# Design review of a nanobody against 3-phosphoglycerate kinase

The starting design is a 112-residue nanobody that lies across strands and loops of 3-phosphoglycerate kinase from Pseudomonadota, using all three CDRs and part of its framework. All structures and outcomes here are computed, and none has been checked by experiment.

Target sequence, possibly a single domain: MTASPAADRKEVLAPIESAEIKVRESSPPQYTLHVVSGLPSGCARFSRIDVQRQGTTIDVKVLNSVPADDNVMCTMLYGTARNSAPLGSGFRSGTTYEVRVNNQRTILFTAQ

Starting design: EVQLVESGGGLVQAGGSLRLSCVASGITIRNRILAWYRQPPGNERDWVATINRGGKFYADSVKGRFTVSRDNAKNTLYLQMNSLEPEDTATYYCWDYYRDIWGQGTLVTVSS

Folding the sequences together gives this model.
């Protein structure tokens, strides 16, 4: 056991198994990313989703928390996590946006 | 310093088989979490398979047809692809979970 066990973890990109965008028909419409991601060992935990928008590109990082040491022995358990994140506001009607999830999945939507 | 290099792609007829290799350097693949992804022409990158310390996990679209494995002595990850279909046409990539390192990819073309 280390003196600061929480300091011995790091964030890594989760493997993305599926992703989709859901729209709530409100005024303005609300866009939410829904993600199923992998927890590829017993040491992996869902950490957070980070959403960053630049122009028409939305970069999303779905992050797991894992031991900082690559060589720690973890169980063979493979889990999944189901999470969602709002994609923000101020989308221009008629504009197509590109959502990149962990550089593993890309989803296009055209704002209503 | 860490590199993953895929090989073994090519043109194959539907119903055929192909084995892809991913040779690692700068890391030892024993017990390591590694995955195969594929990107069909003009489409998003999709998860194919993950291997962890003792488990093997597959996307529904490839279960029963593809097998991931590793040879620790050769420091090489494999993807055995059987019963290939035209929709398996893609560039196949190996990926290291902890370091977020991708190989350059190897192209598989499945003709009818």
């Amino acid at each position: 056991m280390t003196a600061s066990p929480a300091a011995d973890r790091k964030e890594v990109l989760a493997p993305i198994e599926s992703a989709e965008i859901k729209v709530r028909e409100s005024s303005p419409p609300q866009y939410t990313l829904h993600v199923v991601s992998g927890l590829p060992s017993g040491c992996a935990r869902f950490s957070r989703i980070d959403v960053q928008r630049q122009g028409t590109t939305i970069d999303v990082k779905v992050l797991n928390s894992v031991p900082a040491d690559d060589n720690v022995m973890c169980t063979m358990l493979y889990g999944t996590a189901r999470n969602s994140a709002p994609l923000g506001s101020g989308f221009r009607s008629g504009t197509t946006y590109e959502v990149r999830v962990n550089n593993q999945r890309t989803i296009l939507f055209t704002a209503q | 310093e860490v590199q993953l290099v895929e090989s073994g792609g090519g043109l194959v007829q539907a119903g055929g088989s192909l084995r892809l290799s991913c040779v690692a350097s700068g890391i030892t693949i024993r017990n390591r979490i590694l995955a195969w992804y594929r990107q069909p022409p003009g489409n998003e990158r999709d998860w194919v398979a993950t291997i962890n310390r003792g488990g093997k996990f597959y996307a529904d679209s490839v279960k029963g047809r593809f097998t991931v494995s590793r040879d620790n002595a050769k420091n090489t990850l494999y993807l055995q692809m059987n019963s290939l279909e035209p929709e398996d046409t893609a560039t196949y990539y190996c990926w290291d979970y902890y370091r977020d390192i991708w190989g350059q990819g190897t192209l598989v073309t499945v003709s009818s």

Numbering runs sequentially along each chain and follows no antibody scheme. In CDR3, binder Y97 sits against target V12, P15, P40 and V66 and hydrogen bonds to target N64. Binder W95, Y98 and D100 extend this patch, while binder R99 and CDR1's R32 form salt bridges with target D70. CDR2 covers the target loop from M73 to Y78, and the framework meets target Q104 and T106.

Each trial is made from, and compared with, the parent sequence, meaning the best design so far.

Trial 1. G54D/G55R/Y97F makes the modelled interaction much weaker. No reliable pose emerges, so only the old contacts offer clues. Phenylalanine lacks the hydroxyl that binder Y97 offers target N64, and two glycines at the edge of target M76 become larger, charged residues. Either change could be responsible.

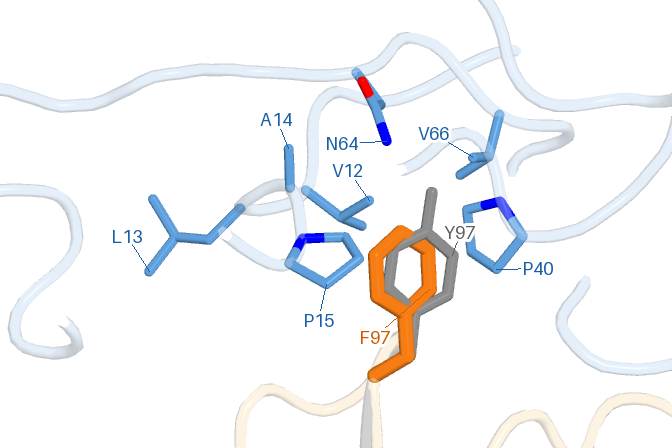
Y97F laid onto the parent's pose near target P15, P40 and N64, with the old side chain gray, the new one orange and target residues blue. Here and below, any dashes link polar atoms that lie close in one sampled model; the description keeps to bonds found in a majority of the models.

Trial 2. With R53E/F57E/D100T, the predicted interaction weakens sharply, and the binder cannot be placed with confidence. In the parent sequence, R53 lies along target M73 and M76 and bonds to the backbone of target C74, F57 meets target Y78, and D100 touches target L13. Glutamates probably suit the methionine and aromatic surfaces poorly.

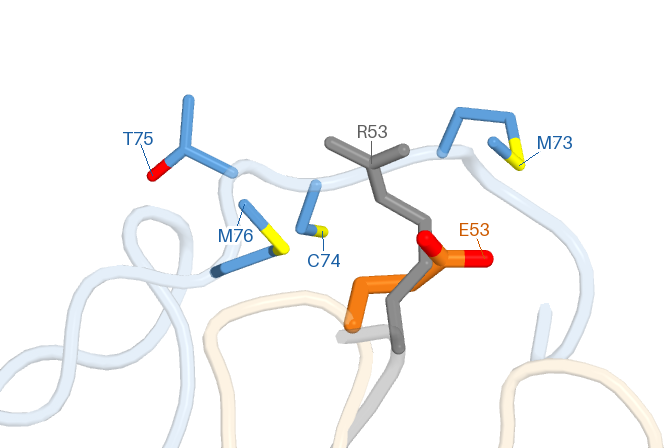
R53E laid onto the parent's pose beside target M73, C74 and M76.

Trial 3. R32L/W95L/Y98H also gives a much weaker modelled interaction, with no dependable pose. Leucine cannot keep the salt bridge from binder R32 to target D70. Smaller side chains also replace binder W95, which covers target P15, and binder Y98, which covers target K10, V66 and D70. Lost charge pairing and lost packing may both contribute.

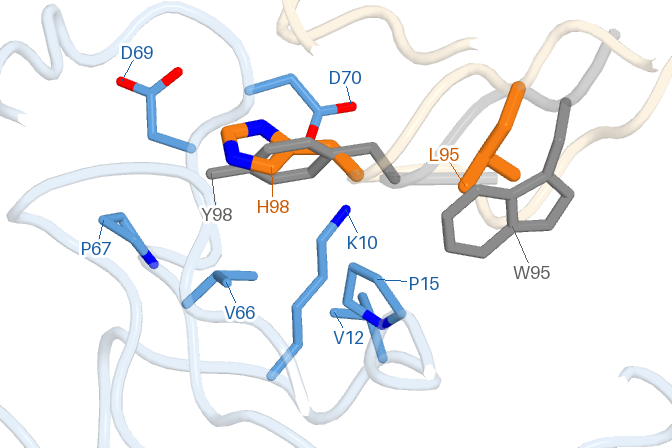
Y98H and W95L with target K10, P15, V66 and D70.

Trial 4. R32K/I33V/N52G makes the modelled interaction stronger. Binder K32 trades the salt bridge for packing against target D70 and a hydrogen bond to target N71, and V33 stays on target P40. Binder G52 gives up the asparagine's bonds to the target backbone at P40 and M76. Elsewhere, binder F57 gains target E17 and T80, and Y98 bonds to the backbone of target P67, although E44 loses its bond to target T106. The smaller side chains may let neighbouring residues settle closer. This becomes the parent sequence.

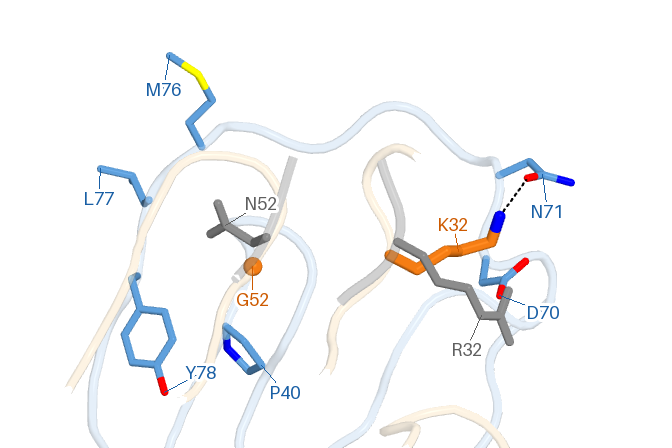
N52G and R32K with target P40, D70, N71 and M76.

Trial 5. After R53P/Y97I/R99K, the computed interaction is far weaker and the placement uncertain. Proline cannot reproduce the bond from binder R53 to the backbone of target C74, and isoleucine has neither the ring nor the hydroxyl of binder Y97. Lysine keeps the charge that pairs with target D70, but the set fails despite it.

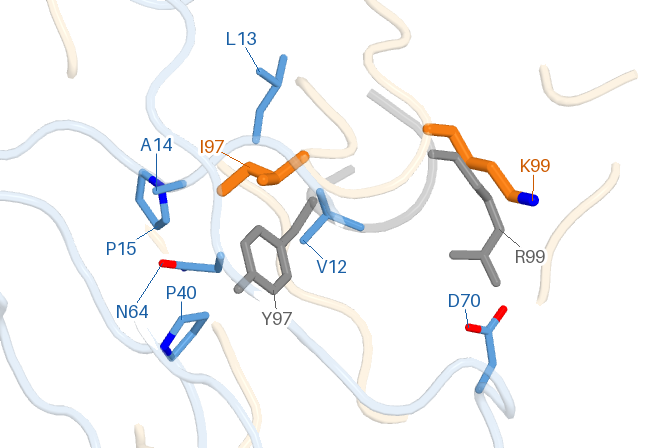
Y97I and R99K with target V12, P15, N64 and D70.

Trial 6. T50P/F57Y/D100H weakens the modelled interaction greatly, and the pose shifts. Binder P50 still meets target Y78, while Y57 leaves target E17 and T80 for M76 and L77. Binder H100 keeps target L13 and adds a bond to the backbone of target N102. In the framework, Y37 loses target Q104, and E44 moves from target T106 to R105. Proline may distort its strand, though its effect is not isolated.

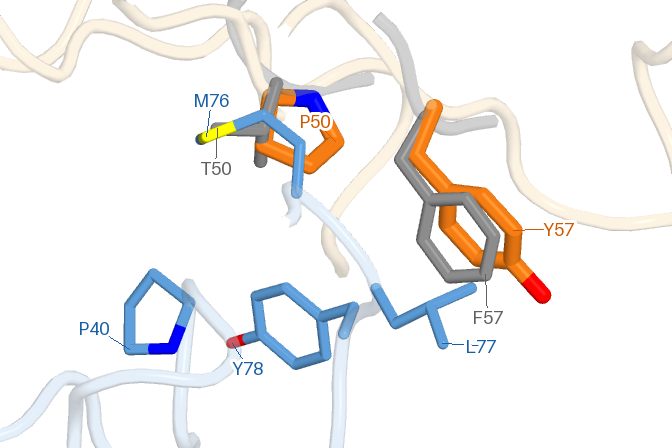
F57Y and T50P near target M76, L77 and Y78, with the old binder laid onto the new pose.

Trial 7. For F57H/Y97F/R99N, the prediction is a much weaker interaction. Binder H57 keeps target Y78 and hydrogen bonds to target E17. Binder F97 retains the nonpolar packing but loses the bond to target N64, and N99 no longer holds target D70. These polar links seem to supply something that the ring's packing cannot replace.

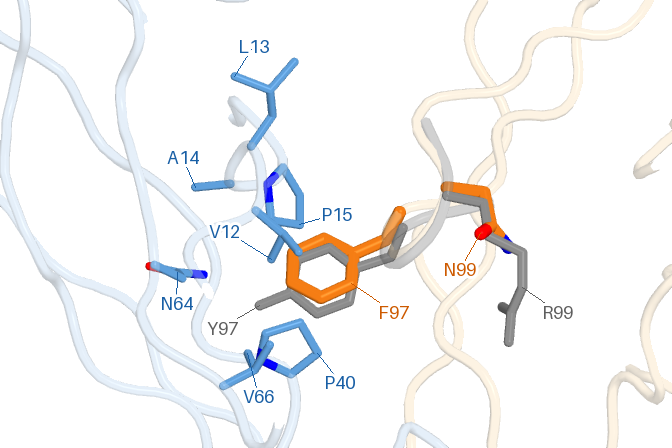
Y97F and R99N with target V12, P15, P40, N64 and V66.

Trial 8. With G54A/K56G/F57Y, the modelled interaction gets stronger. The methyl of binder A54 rests on target M76, which glycine only grazes. Binder Y57 keeps target Y78 and T80 but lets go of E17, and binder position 56 has no lasting contact before or after. The added packing or a change in loop flexibility could explain the gain. All three substitutions enter the parent sequence.

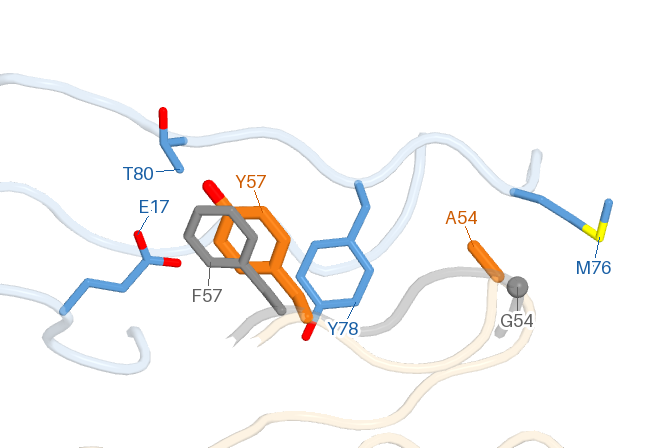
F57Y and G54A with target E17, M76, Y78 and T80.

Trial 9. V33I/Y98F/R99K leaves the predicted interaction weaker. Binder I33 meets target P40 as valine does. Binder F98 keeps the tyrosine's packing and adds target A68, but loses the hydrogen bond to the backbone of target P67. Binder K99 does not sustain the salt bridge to target D70, which suggests that arginine's reach and shape matter as well as its charge.

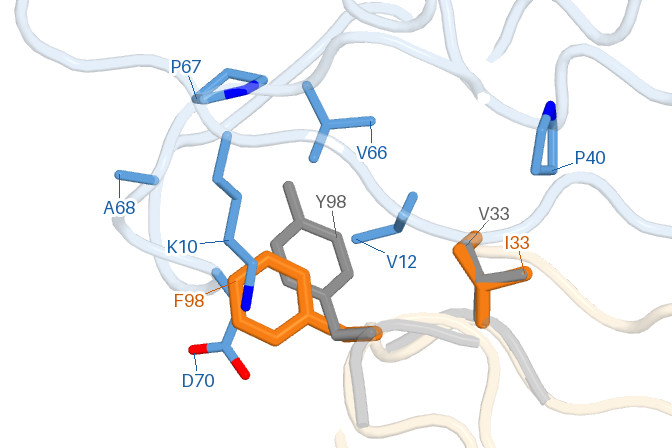
Y98F and V33I with target P40, V66, P67 and A68.

Trial 10. I51W/Y97M/Y98K produces a far weaker modelled interaction and no trustworthy pose. Both CDR3 tyrosines go, removing the rings that lie against target V66 and the groups that bond to target N64 and P67. Binder I51 has no stable target contact, so any harm from tryptophan might come through crowding within the nanobody.

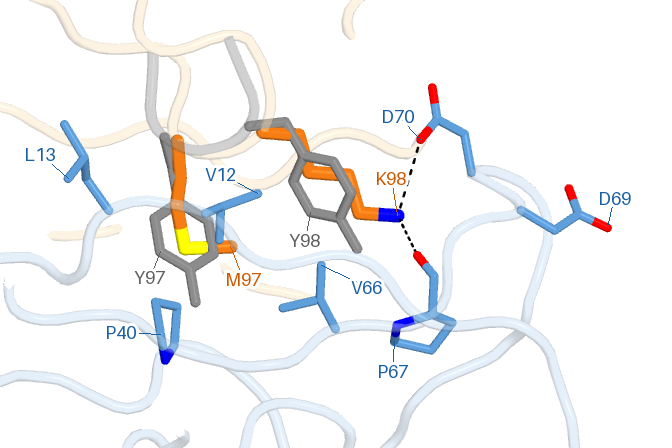
Y98K and Y97M with target V12, P40, V66, P67 and D70.

Trial 11. Under Y57W/Y98V/R99N, the computed interaction becomes much weaker. Binder W57 keeps target Y78 but loses T80. Binder V98 only brushes the target, N99 drops the salt bridge to target D70, and the unchanged K32 loses target D70 and N71. A new salt bridge from binder E44 to target R105 apparently cannot offset the release of that loop.

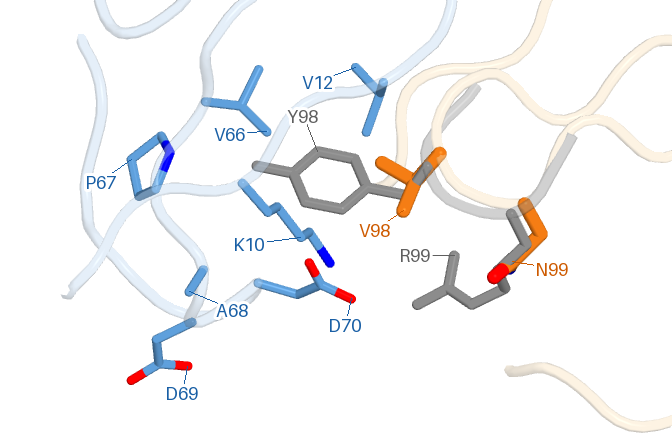
Y98V and R99N with target K10, V66, P67 and D70.

Trial 12. T50A/I51V/Y97F sharply weakens the modelled interaction, leaving the pose unresolved. Alanine shortens the side chain facing target Y78, valine trims a residue outside the interface, and phenylalanine removes the hydroxyl directed at target N64. Y97F has now accompanied three large losses, which points to that hydroxyl without isolating it.

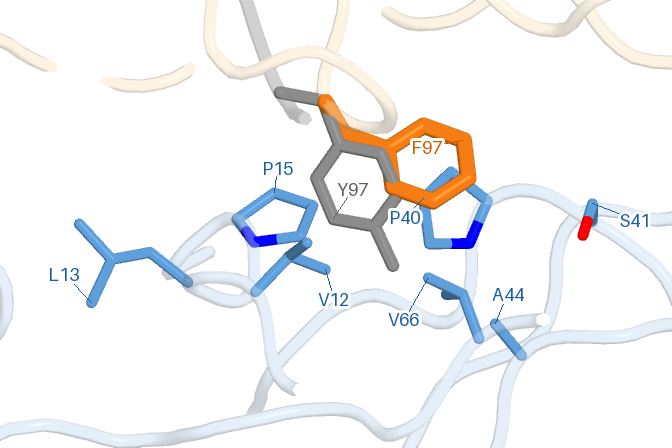
Y97F among target V12, P15, P40 and V66.

Trial 13. The outcome of R53H/Y97D/Y98V is a much weaker predicted interaction, with no convincing placement. Aspartate brings a charge to the position facing nonpolar target V12, P15, P40 and V66, where burial would probably be costly. Valine cannot hydrogen bond to target P67 as tyrosine does, and histidine lacks arginine's length along target M73 and M76.

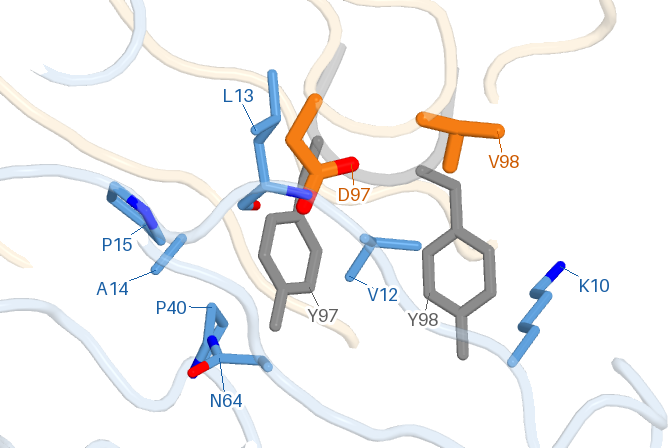
Y97D and Y98V with target K10, V12, P15, P40 and N64.

Trial 14. With I51V/R53M/Y98L, the modelled interaction gets weaker. Binder V51 stays clear of the target, and M53 keeps target M76 but loses M73 and the C74 backbone bond. Binder L98 lies against target V12, V66 and D70 without bonding to P67, and binder K32 again loses target D70 and N71. Nonpolar side chains appear to do only part of the job at binder positions 53 and 98.

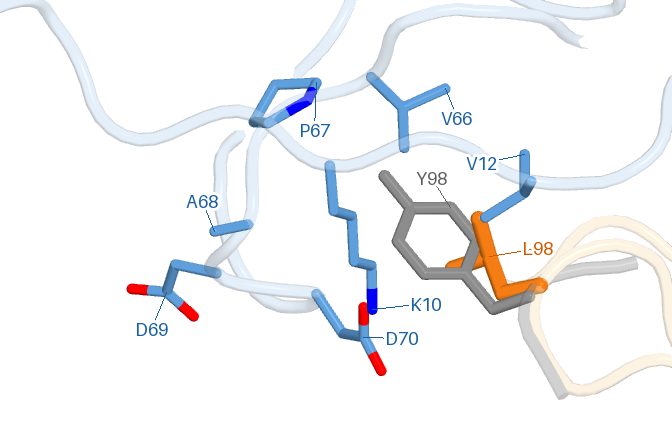
Y98L with target V12, V66, P67 and D70.

Trial 15. I51R/Y97A/D100E makes the computed interaction far weaker, and no pose is well supported. Alanine removes nearly all of the binder Y97 side chain, a plausible cause given its broad packing. Arginine at a probably inward-facing position, or the longer acid beside target L13, may add to the loss.

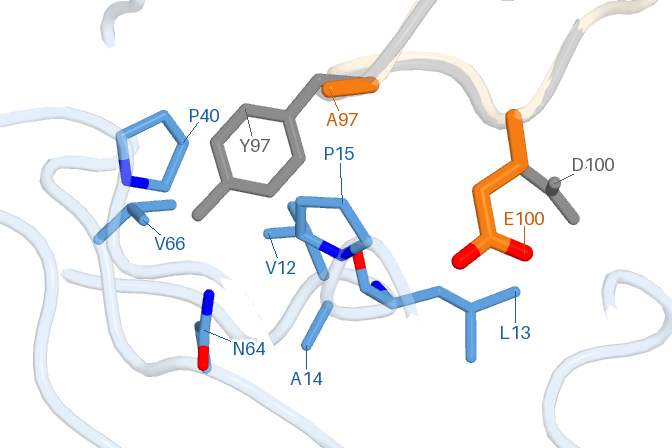
Y97A and D100E laid onto the parent's pose near target L13, P15, P40 and N64.

Trial 16. T50Y/R99N/D100Y yields a much weaker modelled interaction, again without a reliable pose. Asparagine removes the charge paired with target D70. The tyrosines replace small residues that already touch target Y78 and L13, so they may be too large for the available space.

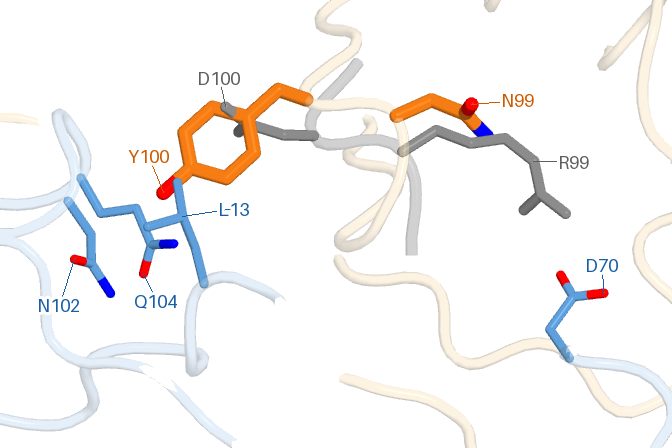
D100Y and R99N laid onto the parent's pose near target L13, D70, N102 and Q104.

Trial 17. G52Y/A54G/Y57H strengthens the modelled interaction. Binder G52 has no lasting contact in the parent sequence, whereas Y52 lies against target P40, M76 and Y78. Binder G54 gives up most of the contact with target M76, and H57 keeps target Y78 but loses T80. The new ring, well suited to proline, methionine and aromatic surfaces, is the likeliest source of the gain, although it is not tested alone. These substitutions are kept.

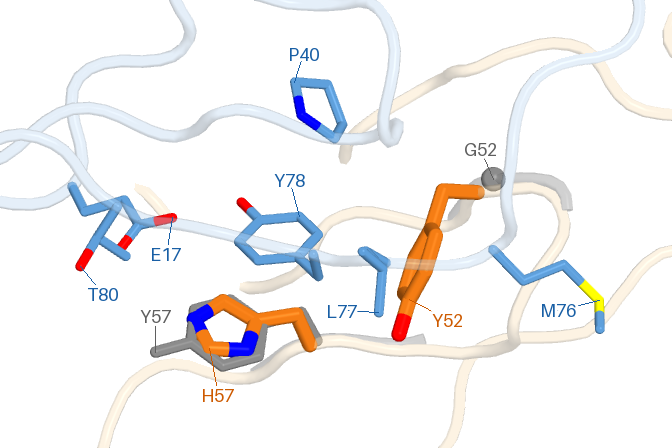
Y57H and G52Y with target P40, M76, Y78 and T80.

The best design overall comes from trial 17 and differs from the start by R32K/I33V/N52Y/K56G/F57H. Its modelled interaction is much stronger than the starting design's, and its interface is predicted with confidence.

Final design: EVQLVESGGGLVQAGGSLRLSCVASGITIRNKVLAWYRQPPGNERDWVATIYRGGGHYADSVKGRFTVSRDNAKNTLYLQMNSLEPEDTATYYCWDYYRDIWGQGTLVTVSS

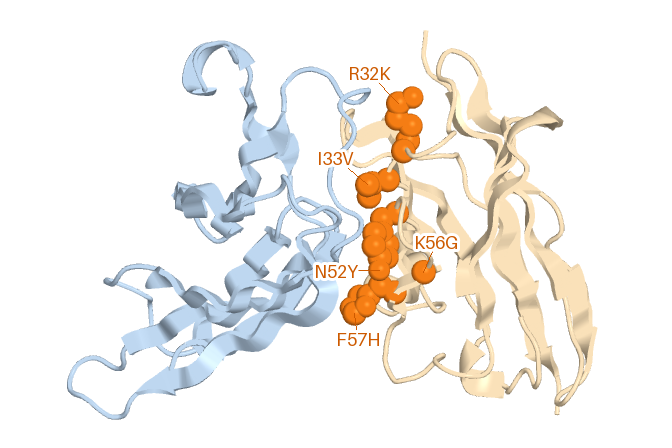
The final complex, with the target pale blue, the binder pale orange and side chains that differ from the start shown as orange spheres.

The predictions favor keeping CDR3 intact: every trial that alters it gives a weaker modelled interaction, though always alongside substitutions elsewhere. Binder positions 97 and 98 appear to need tyrosine, with rings for the nonpolar surface around target V66 and hydroxyls for target N64 and the P67 backbone. Arginine is preferred at binder position 99 for target D70, with W95 on target P15 and D100 on target L13. The final framework contributes too, with Y37 and W102 on target Q104, W47 on target E17, and D46 paired with target R105.

The predicted room for improvement lies in CDR1 and CDR2. The favored combination has binder K32 at target D70 and N71, V33 on target P40, Y52 across target P40, M76 and Y78, and R53 along target M73 and M76. Binder position 57 accepts phenylalanine, tyrosine or histidine against target Y78, and position 54 accepts glycine or alanine. The predictions argue against stripping the CDR3 tyrosines of their rings or hydroxyls, shortening binder R99, replacing binder T50, and placing acidic side chains against the target's nonpolar patches.